Q: The target is a flavodoxin-like domain-containing protein from Pseudomonadota: MADARILVVYYSRTGTTRKVAKSLAAALHCDSEEVVETSSRSGMFGYLRSVIDARRQVPSRIVAGASDPSLYDLIVIGTPVWAWSLSSPVRAYLLANKPRLPAVAFFCTLGGAGSDQAFGQMQEVVGKRPVGCLSITARDVASEKYAPQLVTFVETLQRTLAEDRSTATSVA

The starting minibinder is: MEKLLNKFLDLAERKEGLSEESKKVVKERILELSKEEPEGFQFPYKGFPFIVNNENGEYVFIFIKNDKIYAVPGTE

The predicted pose of the binder on its target:
Amino acid sequence: MADARILVVYYSRTGTTRKVAKSLAAALHCDSEEVVETSSRSGMFGYLRSVIDARRQVPSRIVAGASDPSLYDLIVIGTPVWAWSLSSPVRAYLLANKPRLPAVAFFCTLGGAGSDQAFGQMQEVVGKRPVGCLSITARDVASEKYAPQLVTFVETLQRTLAEDRSTATSVA
Amino acid sequence: MEKLLNKFLDLAERKEGLSEESKKVVKERILELSKEEPEGFQFPYKGFPFIVNNENGEYVFIFIKNDKIYAVPGTE
């Protein structure tokens, strides 16, 4: 296997996570796919519902994705973080696709604290350890000051995928 | 925003006994963070989450203690 097949899957309520997902897909030269819910989360009520659902770890109803994750070597999963938790649409995606997920990596966007707790929840749902995690603040997304973090993350993913090809020898 | 923030802090006092001193600390922290993260943020105070969201001047304030979630404006 010479080339790793990577897919970036993400949910974004207001565009912040989408911006990071698109930048990441460009840097990895790979496809991206947005998790789409059947209901809107716009406005004040939508935000409150998003926080409540995420905190209570309730998956939401999502539209079936176009991509089959089992056709990839790595799925990079992105979520906004609300109340120290991953978003309900991403939880739904992970639950629906769990038996077909290959290696995984995580990223998130947030203001303030909570990324480690959210990543722990994602790992628990998926049932495997991610090859890497990246958190970016909403402020750094808005000011476009996240390129060094993104580059470092991409290098980590590429190194890990290369090491997996040579796991029998423990030498990359 | 400050009018809604005061209503939120009064709710936290009424529902969970947030002291007058704690209301002042949380208020000051929210006002400070709003300058740095104008669209929203979350922080702990005494181990309990406080969450603020601002979409074009429409604020939501949320306080979580144990399994109870309080919001202004909200359903409670």

How does it sit?

A: Its strands lie against the target's helical M44, Y47, L48, V51, I52 and R55, and the loop bearing A83 and W84. Binder Q42 hydrogen-bonds to target loop backbone, and binder E55 pairs with target R13. All structures and binding effects here are computed, not measured.

Q: Is E36R with Q42N an upgrade over the parent?

A: No, it's a large predicted downgrade, with no reliable pose. Helical E36 only grazes target R139, whereas strand residue Q42 bonds to the backbone of target A83, G111 and A113. Shorter asparagine may not reach, though either edit could be responsible.

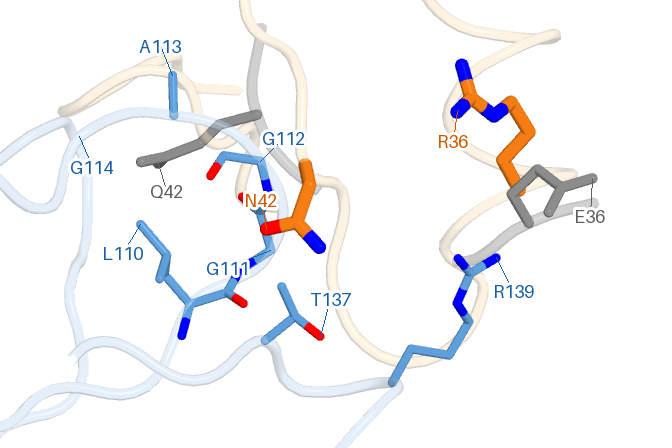
Q42N and E36R laid onto the parent's pose near target G111, A113 and R139, with old side chains gray, new ones orange and target residues blue. Only one of the repeated predictions is pictured each time, with dashes for its possible hydrogen bonds; some don't hold up in repeat predictions, and the text doesn't count them.

Q: Is N53M likely to gain or lose affinity?

A: Likely to lose a great deal. N53, on the second strand, rests against target Y47; methionine leaves no dependable pose, perhaps because it is too long or nonpolar.

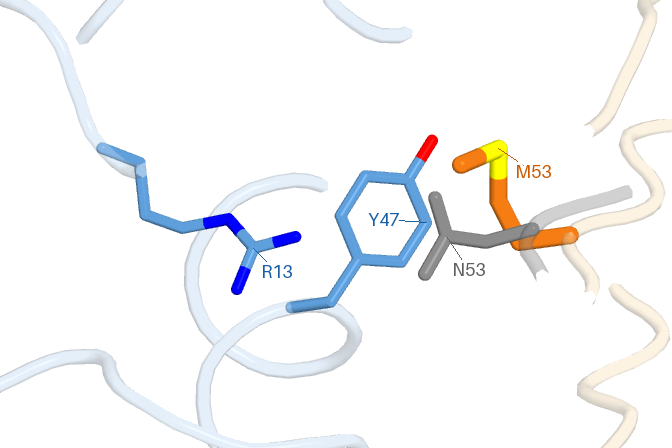
N53M beside target R13 and Y47.

Q: Would I62V make a stronger or weaker candidate?

A: Neither; it is predicted to be equivalent. On the third strand, I62 packs against target Y47, L48 and V51. Valine merely brushes the last two, a loss that seems tolerable.

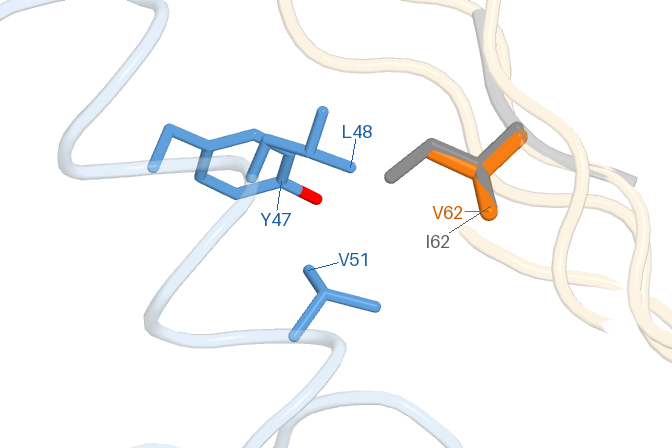
I62V with target Y47, L48 and V51.

Q: Can E36I with P44R out-bind the parent?

A: Yes, the prediction says it can, and this becomes the parent. Binder position 36 still just skims target R139. On the first strand, arginine lies against target W84, which proline hardly reached, and binder P73 gains target F45. Arginine suits aromatic rings, but neither edit is tested alone.

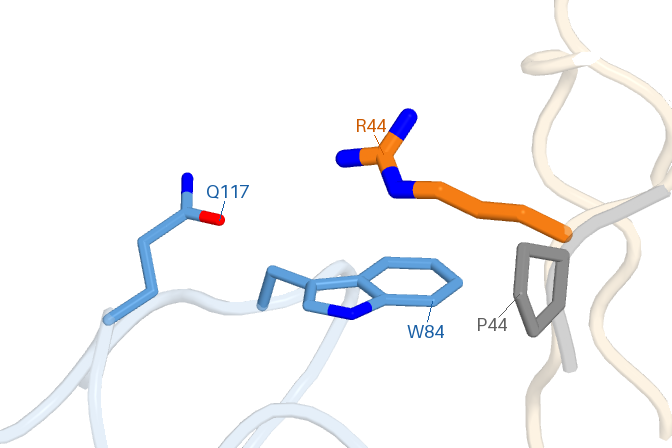
P44R with target W84 and Q117.

Q: What does E39L do to binding?

A: It weakens predicted binding. This loop residue goes from grazing target T16 and A138 to packing against A138. Despite gains elsewhere, binder Q42 loses its backbone-to-backbone bonds with target G111 and A113, and P73 loses target F45, which may cost more.

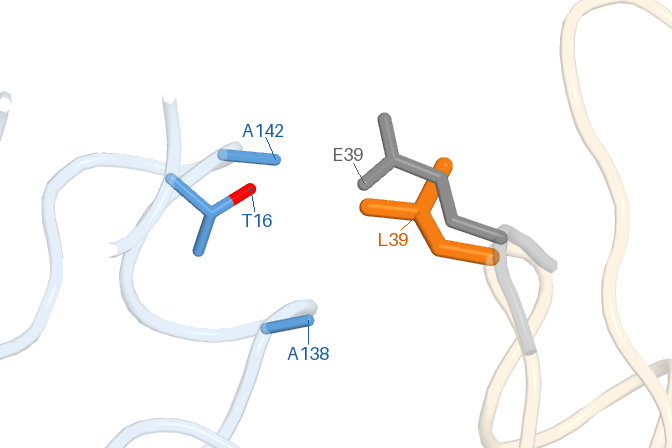
E39L near target T16, A138 and A142.

Q: Does F50L with N53Y strengthen the binder's hold?

A: No, modelled binding gets much weaker, without a credible pose. F50, on the second strand, has little contact with target W84 but might support the fold. A bulkier residue again replaces N53 beside target Y47, although the effects cannot be separated.

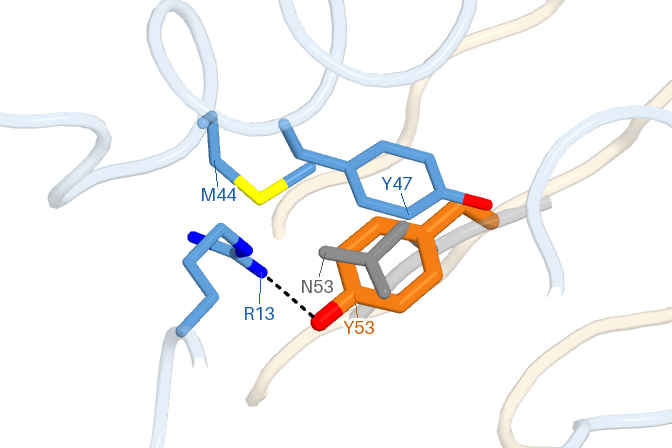
N53Y near target R13, M44 and Y47.

Q: Is I51T an upgrade?

A: No, it's a steep predicted downgrade. From the second strand, isoleucine spans target Y47, A83 and W84. Smaller, polar threonine keeps only Y47, and binder Q42 loses its backbone-to-backbone bond with target A113. This pocket apparently needs hydrophobic filling.

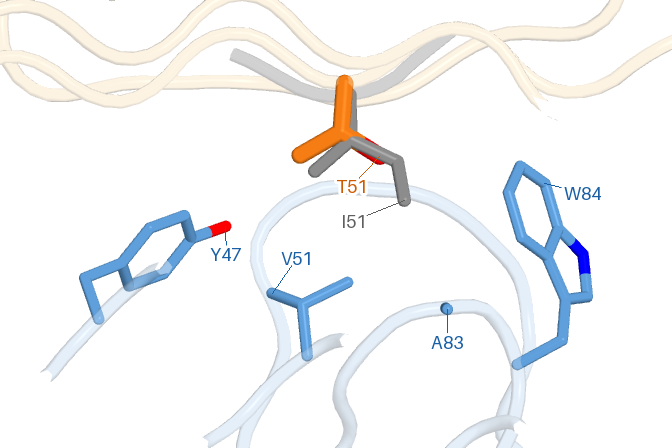
I51T among target Y47, V51, A83 and W84.

Q: Is E37L with F50L likely to gain or lose affinity?

A: Likely to lose heavily, with no trustworthy pose. Loop residue E37 hydrogen-bonds to target R139's backbone, which a leucine side chain cannot do. Yet F50L, beside target W84, also appears in an earlier design that loses its pose, so blame is uncertain.

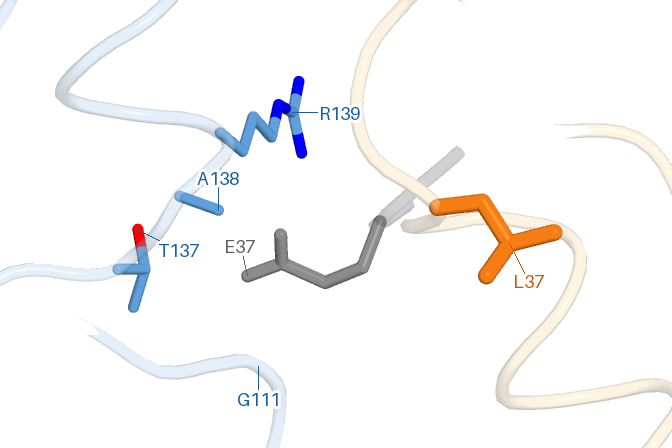
E37L laid onto the parent's pose near target T137, A138 and R139.

Q: Would D67N make a stronger or weaker candidate?

A: Neither, by prediction. This loop aspartate forms a salt bridge with target R55, while neutral asparagine scarcely meets it. The bridge seems dispensable.

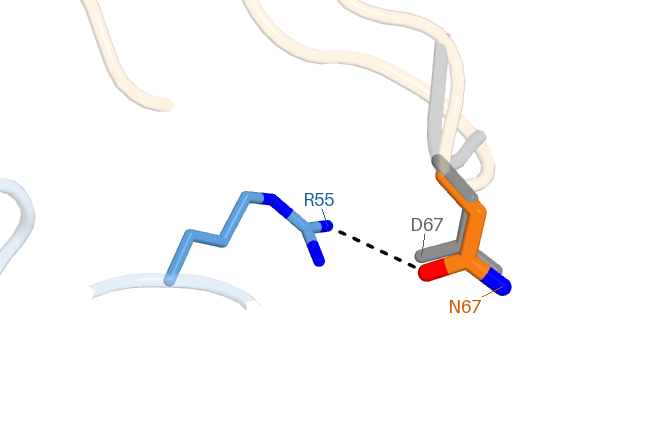
D67N beside target R55.

Q: Can E55D with V60F out-bind the parent?

A: No, it is predicted to fall far short, with no convincing pose. On neighboring strands, binder E55 pairs with target R13, and V60 nestles against target M44 and Y47. Aspartate may be too short, phenylalanine too large, or both.

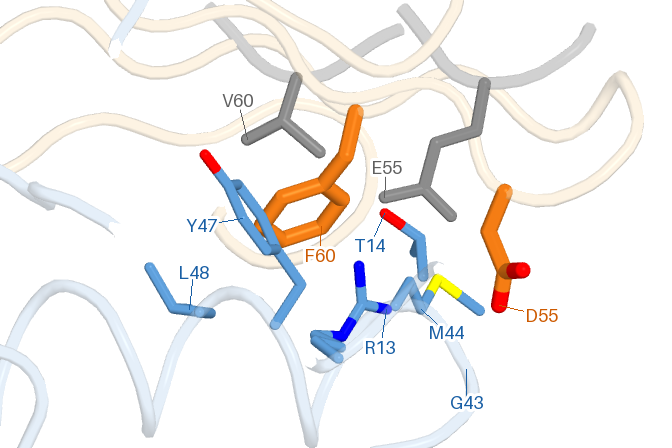
V60F and E55D near target R13, M44 and Y47.

Q: What does D67E do to binding?

A: Nothing notable; predicted binding holds steady. The longer acid keeps the salt bridge to target R55. As with asparagine, this loop position appears forgiving.

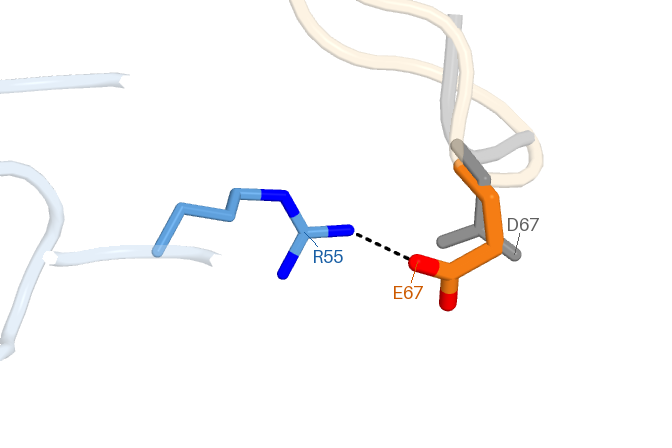
D67E beside target R55.

Q: Does P49E strengthen the binder's hold?

A: Yes, it greatly strengthens predicted binding and is carried forward. Glutamate keeps proline's packing against target W84 and adds a salt bridge to target R55. Binder R44 gains a hydrogen bond to target Q117, though P73 loses target F45. The charge pairing probably helps, as may removing proline from the second strand.

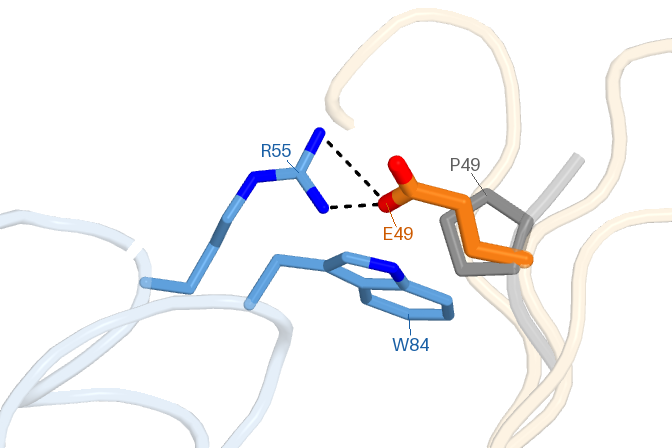
P49E with target R55 and W84.

Q: Is P73S an upgrade?

A: No, it's a sideways move in the prediction. On the fourth strand, proline and serine alike only graze target M44. Binder I51 gains contact with target Y47, to no evident benefit.

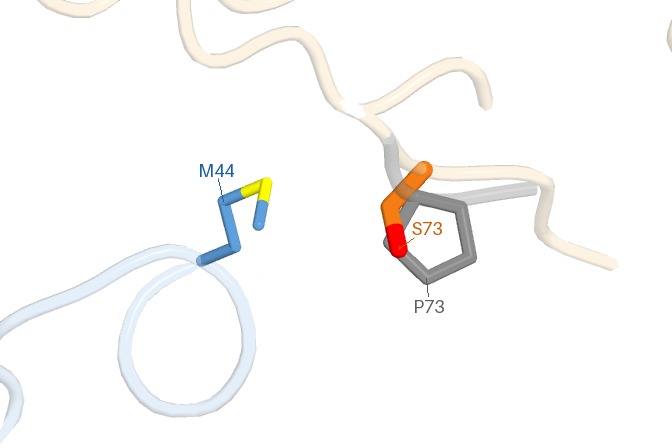
P73S near target M44.

Q: Is P73L likely to gain or lose affinity?

A: Likely to gain, and it becomes the parent. Leucine packs against target M44 and F45, where proline barely reaches M44. Binder I51 gains target Y47 too, but it also does with serine, so leucine's hydrophobic reach is the likelier cause.

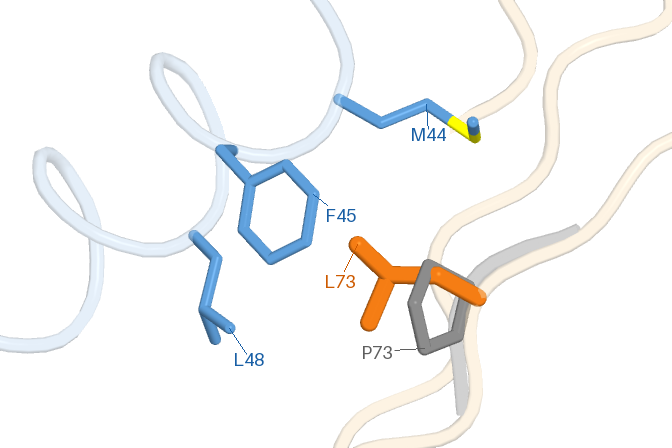
P73L with target M44, F45 and L48.

Q: Would Y59W make a stronger or weaker candidate?

A: Neither; computed binding is equivalent. Both rings, on the third strand, have only marginal contact with target M44. Binder P38 gains packing against target A138, R139 and A142, while E37 loses its bond to target R139, possibly an even trade.

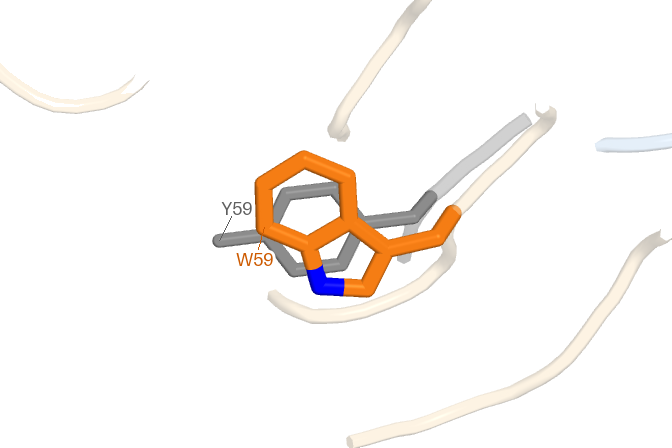
Y59W, with no target residue close enough to be drawn.

Q: Can Q42E with I62Y out-bind the parent?

A: No, predicted binding falls far short. Glutamate bonds to the backbone of target A83 and W84 but loses glutamine's links to G111 and A113. Tyrosine keeps isoleucine's packing against target L48 and V51 and adds packing and a backbone bond at Y47, while binder I51 loses that residue. Losing glutamine's hydrogen-bond donor may hurt, or tyrosine may crowd the interface; neither edit is isolated.

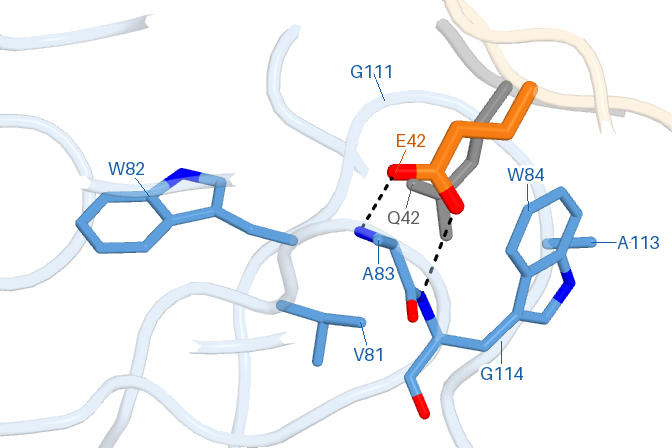
Q42E near target A83, W84, G111 and A113.

Q: Which design is best overall?

A: The one carrying E36I, P44R, P49E and P73L, with a confidently modelled interface and predicted binding far better than the start: MEKLLNKFLDLAERKEGLSEESKKVVKERILELSKIEPEGFQFRYKGFEFIVNNENGEYVFIFIKNDKIYAVLGTE

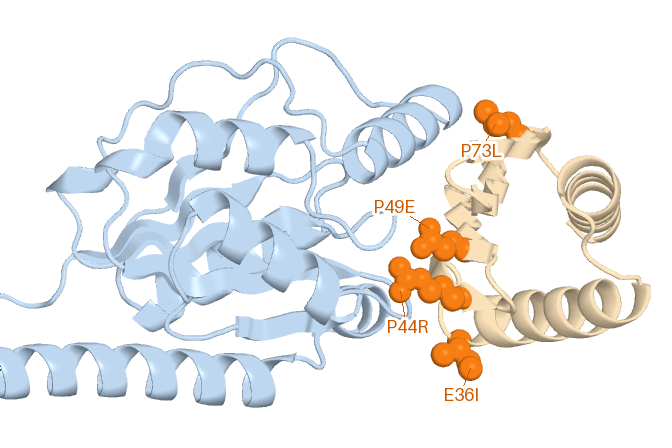
The final complex, target pale blue and binder pale orange, with side chains that differ from the start as orange spheres.

Q: What does this target want from a binder?

A: The predictions favor hydrophobic strands against its helical face: binder I51 spanning target Y47, A83 and W84, L73 reaching target M44 and F45, and aliphatic residues at binder positions 60, 62, 64, 69 and 71. They favor glutamate at 49 for target R55 and, on paired evidence, arginine at 44 for target W84 and Q117.

They also favor keeping binder Q42 for the target's loop backbone, compact N53 beside target Y47, and E55 for target R13, though only position 53 is changed alone. Binder position 67 is permissive, and 62 accepts valine. They disfavor threonine at 51, methionine at 53 and leucine at 39 and, less certainly, aromatic bulk at 53, 60 or 62 and leucine at 37 or 50.